Biochemist: The target is small ribosomal subunit protein bS6 from Nitrospirota, or possibly one domain of it, and the binder is a 77-residue minibinder.

Target sequence: MNIYESMIILNAAISDEEADTAVTRIKDLITGQGGEVLKVDVWGRRKLSYEIKKQKKGLYVLLFYKAPASTIRKLEELFKVFDTVVKYIIFRLGRKQVQNLEKAEPATETPAEQKIQG

Starting binder: GSEPEFPHVVDIDDPEAKKLIRKLMIMMVALEDAEEISKELLDEFEKTIKDLMKIIGPNHPAVKYYYSKFLEFRAQQ

Structure prediction before any mutation:
């Protein structure tokens, strides 16, 4: 079992509901392989546009998960057939990164957790 | 097909390097979707690759991949 971080760019035109469906299918694949989804961060259309001025807005999903290495090939196959997935990248996390993940505060990276702001 | 050998998985420990790679990925979508590739965006793409290279080195598969993409985009312009 390895720990991974994936950034997935979804088509900017899809609804939040379609994005949730896509994320759910990805999570189901991971758990179906015996893995575990550790964290889901949805990088809002607002935050990433701010970083890349004048870029088209997109929906960007950061997914942190634990899975067997064989899961990666299956995820890539899913991403290739999924019309909503424009691009993806998969990082393998080391122990130092895992420790930071467990202690990290999502204050600047998690606009989707709006209840905290209220 | 004949796509460059990009690793299925990227081994990167540095959080700044991961931030730069996320930025490159977003810019690549914009460059691929552009009707005309702007010089500003292409220059920023190259600069971001150079910043990444300073952190993880020129031989890292991610650096090689994005630099290859930069050359492809530049050749279209």
């Amino acid at each position: 079992m390895n720990i991974y971080e994936s950034m997935i760019i979804l088509n900017a035109a899809i609804s939040d509901e379609e994005a949730d469906t896509a994320v759910t299918r990805i999570k189901d694949l991971i758990t179906g392989q015996g893995g575990e989804v550790l964290k889901v961060d949805v990088w809002g259309r607002r935050k990433l546009s701010y970083e890349i001025k004048k870029q088209k807005k997109g929906l960007y999903v950061l997914l942190f998960y634990k899975a067997p290495a064989s899961t990666i090939r299956k995820l890539e196959e899913l991403f290739k057939v999924f019309d909503t997935v424009v691009k993806y990248i998969i990082f393998r996390l080391g122990r130092k990164q895992v420790q930071n993940l467990e202690k990290a505060e999502p204050a600047t990276e998690t606009p989707a957790e709006q209840k905290i702001q209220g | 097909g004949s796509e460059p050998e990009f690793p299925h998985v990227v081994d990167i420990d540095d959080p700044e390097a991961k931030k730069l790679i996320r930025k490159l990925m977003i810019m690549m979508v914009a460059l691929e979707d552009a009707e005309e590739i702007s010089k500003e965006l292409l220059d920023e793409f190259e600069k971001t690759i150079k910043d990444l290279m300073k952190i993880i080195g020129p031989n890292h598969p991610a650096v090689k991949y994005y630099y290859s993409k930069f050359l492809e985009f530049r050749a279209q312009q």

What does the site look like?

Structural biologist: It is mostly a beta sheet, with hydrophobic M7, I9, I89 and F91 alongside charged E5, K87 and R92. The binder's first helix lies across the sheet, while its short strand pairs with the target backbone at I90 and R92. These complexes are modeled, and every binding outcome is a prediction from them rather than a measurement.

Biochemist: Is the mutant with K to R at binder position 18 worth pursuing for binding?

Structural biologist: Yes, it is predicted to bind far better. This first-helix residue keeps its salt bridge to target E5 and its contact with F91, and now reaches L93. Arginine's broad, flat tip may suit a spot where charge borders hydrophobic surface. Binder H8 also trades target E76 for Y88 and a backbone hydrogen bond with I90. This becomes the working design.

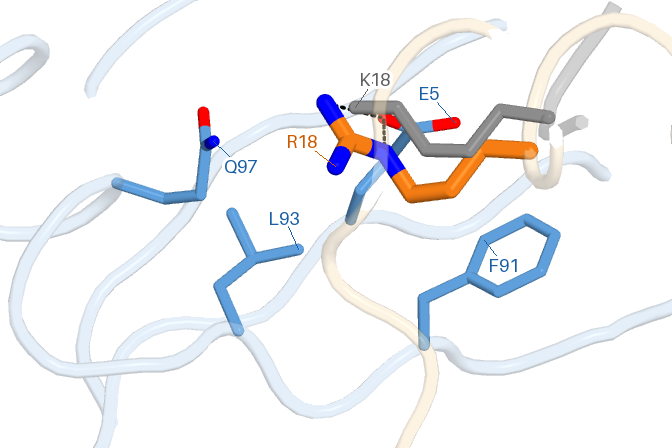
K to R at position 18 near target E5, F91, L93 and Q97, with the old side chain gray, the new one orange and target residues blue. These views use one predicted model apiece and draw its polar contacts as dashes; the text counts only contacts that most of the models share.

Biochemist: Would you expect L to V at position 41 to destabilise the complex?

Structural biologist: No, predicted stability stays about the same. Neither side chain makes steady target contact from this second-helix position, so the interface has little to lose. We keep L41.

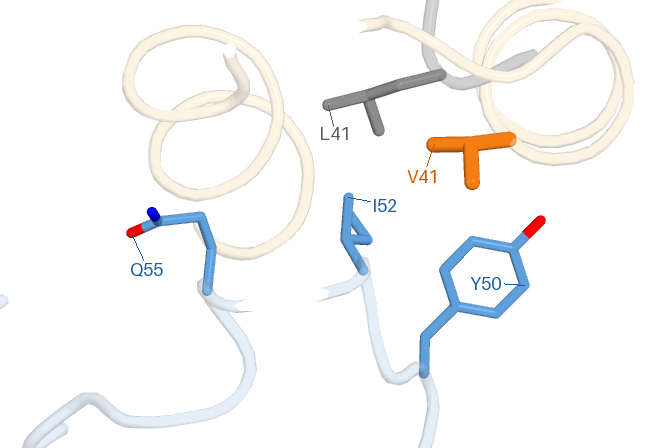
L to V at position 41, shown with target Y50, I52 and Q55.

Biochemist: How does E to D at position 44 compare with the working design?

Structural biologist: It probably matches it. This is another second-helix position where neither residue has a lasting target partner, and the charge is conserved. Binder D13 loses touch with target L93, at no evident cost. E44 stays.

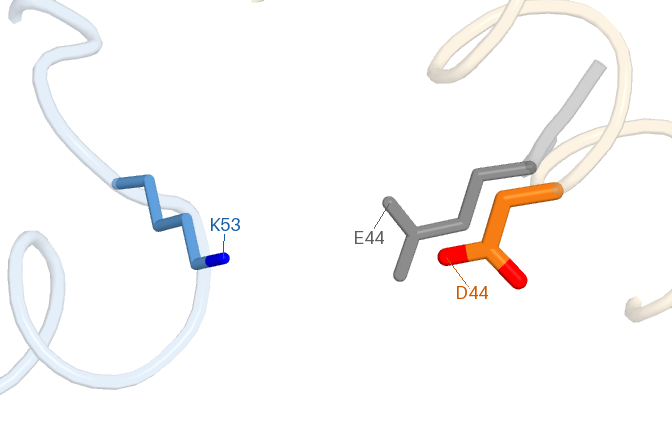
E to D at position 44, shown with target K53.

Biochemist: If R to M at position 18 and I to M at position 21 were the only differences, would binding remain the same?

Structural biologist: No, it is predicted to decrease. Binder M18 still touches target E5, F91 and L93 and adds Q97, but cannot form the salt bridge. M21 rests against F91 as isoleucine does. The missing charge is a plausible cause, though the substitutions come together and I cannot separate them. Neither is kept.

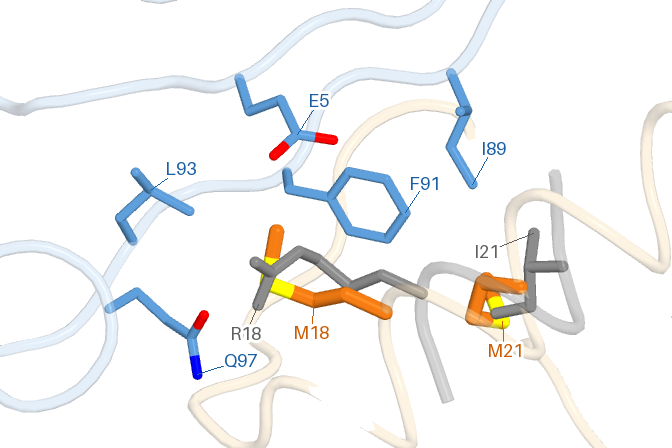
R to M at position 18 and I to M at position 21, with target E5, I89, F91, L93 and Q97.

Biochemist: Take D to E at position 11: better binder, worse binder, or equivalent?

Structural biologist: Equivalent, by prediction. Either acid forms a salt bridge from the binder's strand to target R92, so the extra length seems to add nothing. Binder D13 again lets go of target L93. We stay with D11.

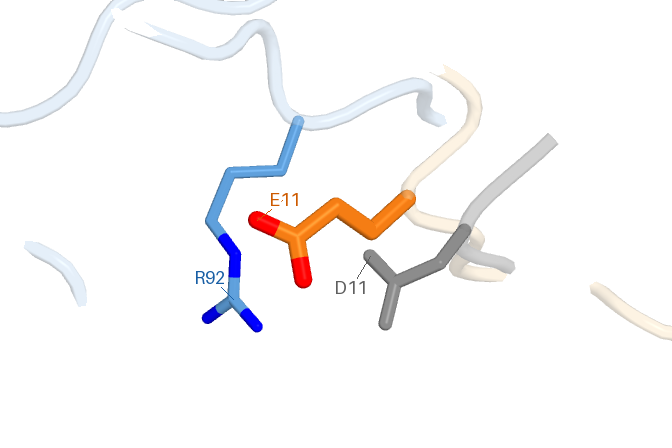
D to E at position 11, beside target R92.

Biochemist: Is M to Y at position 25 worth pursuing?

Structural biologist: No, it is predicted to bind far worse. From the first helix, methionine nestles among target M7, I9, K87, Y88 and I89. The tyrosine mutant has no reliable placement on the target, so I cannot describe its contacts. A rigid ring with a polar hydroxyl may fit this largely hydrophobic patch poorly. M25 stays.

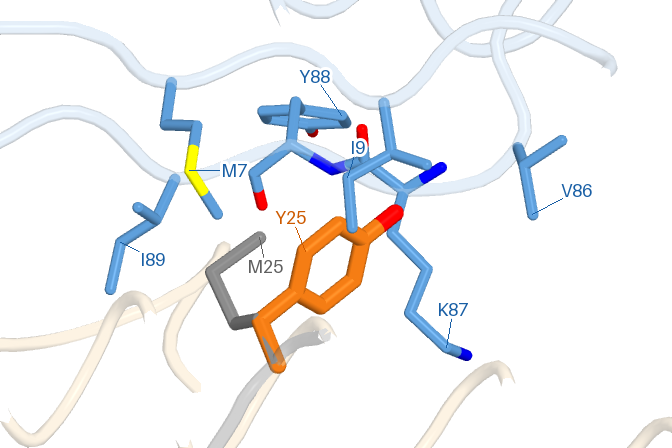
M to Y at position 25, laid onto the earlier design's pose, with target M7, I9, V86, K87, Y88 and I89.

Biochemist: Would A to H at position 30 destabilise the complex?

Structural biologist: No, stability likely stays the same in the model. Alanine, on the first helix, only grazes target Q55, while histidine leans against K57. There seems to be room for a larger residue, but little reward. We keep alanine.

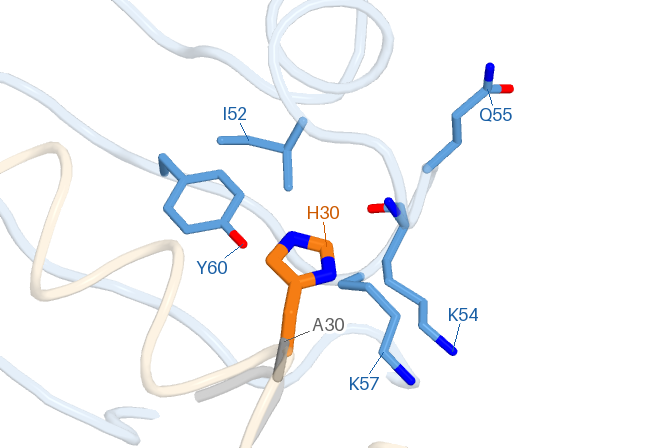
A to H at position 30, with target I52, K54, Q55, K57 and Y60.

Biochemist: How does V to F at position 29 measure up against the working design?

Structural biologist: Their predicted binding is about level. Valine, in the same helix, touches target I9 and K87; phenylalanine keeps those and extends to K56, Y60 and V86. The contacts don't explain why that wider reach brings no gain. V29 remains.

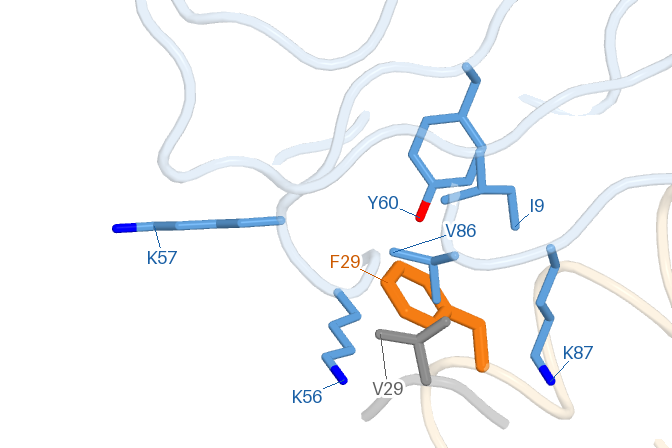
V to F at position 29, with target I9, K56, K57, Y60, V86 and K87.

Biochemist: With D to W at position 11 as the only difference, would binding remain the same?

Structural biologist: Yes, it is expected to stay about the same. Tryptophan lies against target R92 in place of the salt bridge, and binder D13 loses its L93 contact. Aromatic rings can pair well with arginine, so this may be an even exchange, or the side chain here may matter little. D11 stays.

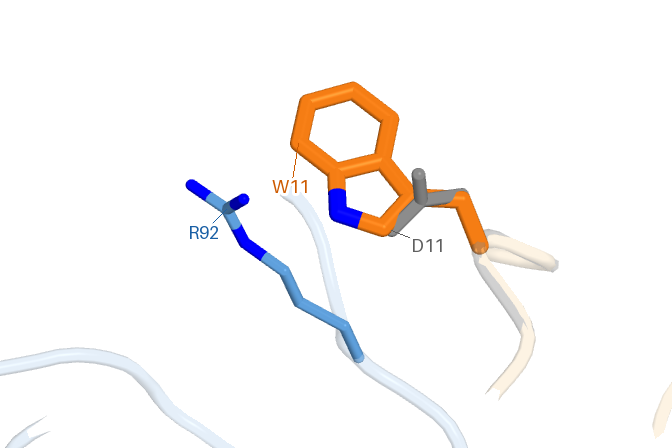
D to W at position 11, beside target R92.

Biochemist: And D to S at position 13: better, worse, or equivalent?

Structural biologist: A better binder, as modeled. In the loop after the binder's strand, aspartate touches target L93 and G94, and its backbone hydrogen-bonds to Q97. Serine instead forms a hydrogen bond to the backbone of G94. A small, neutral hydroxyl may sit against that target loop more easily than a charge. This is now the working design.

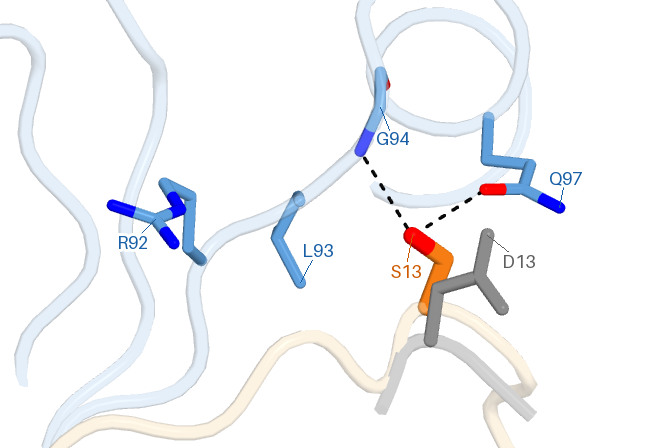
D to S at position 13, with target R92, L93, G94 and Q97.

Biochemist: Is M to L at position 25 worth pursuing?

Structural biologist: Not for binding, which is predicted to be essentially unchanged. Leucine retains target M7, I9, K87 and I89 but misses Y88. Binder I26 and M27 also slip off target I52, and A30 off Q55. An aliphatic side chain of similar size apparently suffices. We keep methionine.

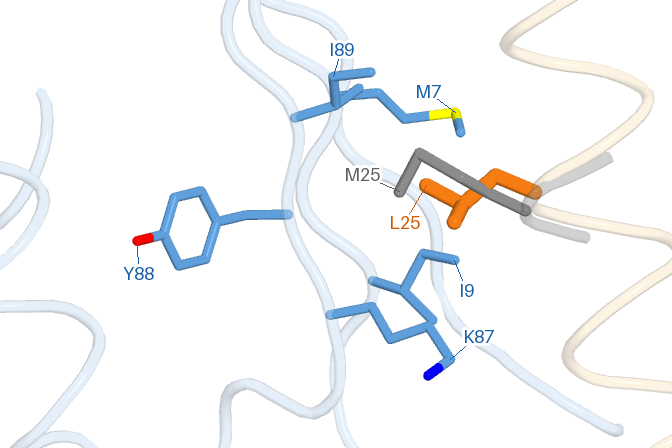
M to L at position 25, with target M7, I9, K87, Y88 and I89.

Biochemist: Would you expect M to F at position 25 to destabilise the complex?

Structural biologist: Yes, the prediction is a less stable complex. Phenylalanine touches the same target residues as methionine, but binder V9 loses target I72, I26 loses I52, and S13 loses its hydrogen bond to G94. The ring may nudge the binder out of position. Since both aromatics fare badly and leucine is tolerated, shape looks important, beyond tyrosine's hydroxyl. M25 stays.

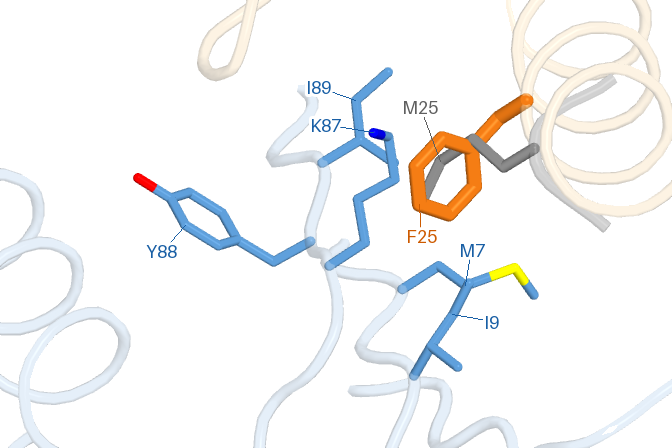
M to F at position 25, with target M7, I9, K87, Y88 and I89.

Biochemist: How does H to Q at position 8 compare with the working design?

Structural biologist: It probably underperforms it. Just before the binder's strand, histidine rests against target Y88 and hydrogen-bonds to its backbone. Glutamine touches Y88 and E76 and keeps the backbone pairing with I90, but lacks the bond to Y88. Binder M27 also loses target I52. The rigid ring may position a hydrogen bond better than a flexible amide does. We keep H8.

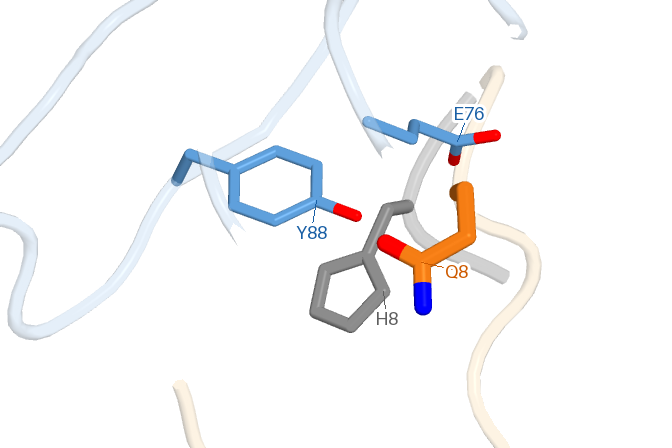
H to Q at position 8, with target E76 and Y88.

Biochemist: If M to L at position 28 were the only difference, would binding remain the same?

Structural biologist: No, it is predicted to increase. Both residues lie against target K87 from the first helix. Elsewhere, binder F6 moves from target I89 to K87, while I26 loses I52 and A30 loses Q55. These contacts don't clearly explain the gain, though leucine's lower flexibility might help it settle against the lysine's hydrocarbon stem. L28 joins the working design.

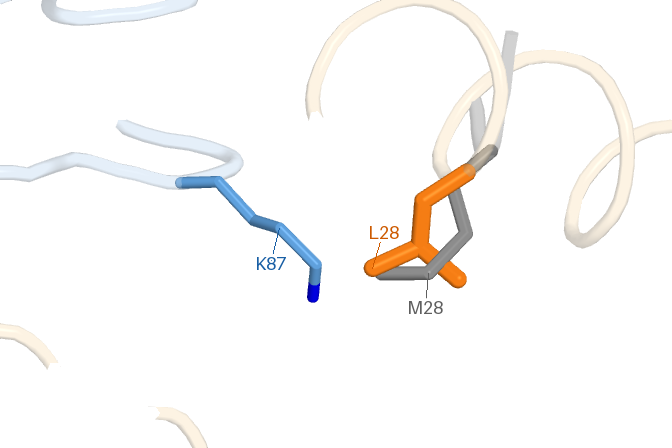
M to L at position 28, beside target K87.

Biochemist: Now H to Q at position 8, with L28 in place: better, worse, or equivalent?

Structural biologist: A worse binder again, in the prediction. Glutamine merely brushes target E76, I89 and I90, without histidine's hydrogen bonds to Y88 and I90, and binder F6 leaves K87. Both backgrounds suggest that histidine helps secure this end of the strand, so it stays.

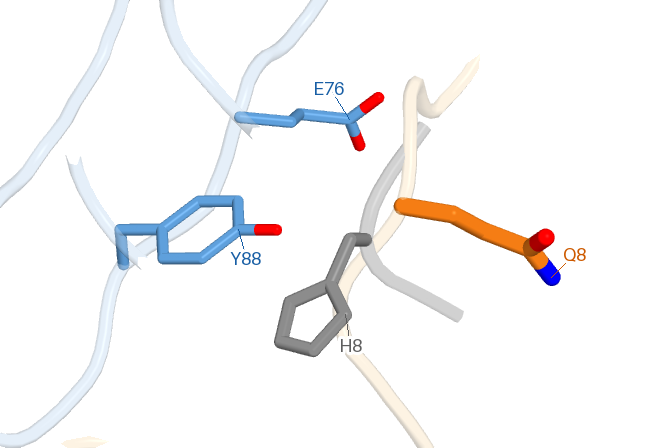
H to Q at position 8 in the L28 background, with target E76 and Y88.

Biochemist: Is F to E at position 6, together with I to M at position 12, worth pursuing?

Structural biologist: Yes, the pair is predicted to bind better. These sit in the loops flanking the binder's strand. Where phenylalanine simply touches target K87, glutamate forms a salt bridge. Isoleucine only skims target F91, R92 and L93, whereas methionine settles against F91 and pairs its backbone with R92. Binder H8 now hydrogen-bonds to Y88 itself instead of its backbone. Either substitution could help, but neither is isolated. Both are kept.

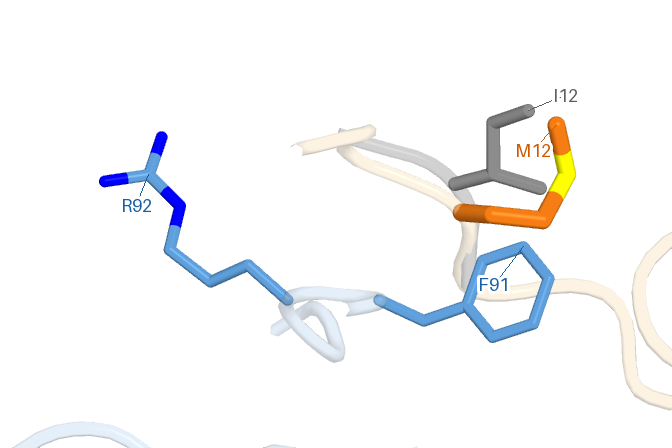
I to M at position 12, with target F91 and R92.

Biochemist: Which design is best overall?

Structural biologist: That last mutant, which carries E6, M12, S13, R18 and L28. Its modeled interface is confident, and it is predicted to bind far better than the start.

Final binder: GSEPEEPHVVDMSDPEARKLIRKLMIMLVALEDAEEISKELLDEFEKTIKDLMKIIGPNHPAVKYYYSKFLEFRAQQ

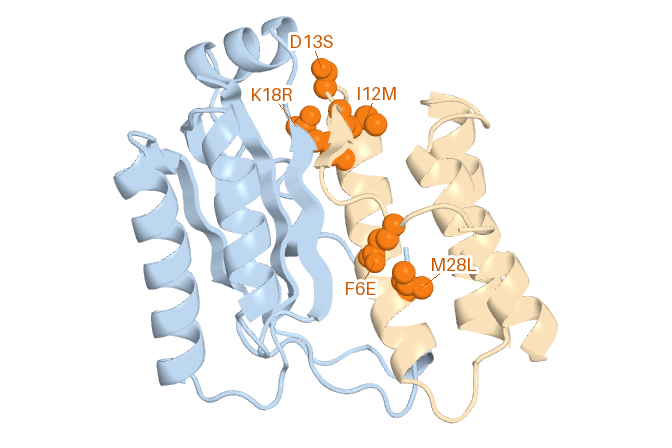
The whole final complex, with the target pale blue, the binder pale orange and side chains that differ from the start as orange spheres.

Biochemist: So what does this target want from a binder?

Structural biologist: The predictions favor a strand paired with target I90 and R92, with binder histidine at 8 against Y88 and a small serine at 13 bonding to G94. They favor hydrophobic cover for the sheet: binder V10, M12 and I21 around target F91, and methionine or leucine at 25 over M7, I9 and I89.

Complementary charges border that core. Binder R18 and R22 meet target E5, with arginine preferred to lysine at 18. Binder E6 and E32 meet target K87, with leucine favored alongside at 28.

The predictions argue against aromatics at 25, glutamine at 8, and methionines at 18 and 21 together. The substitutions tried at 11, 29, 30, 41 and 44 make little predicted difference, so touching more of the target is not enough by itself.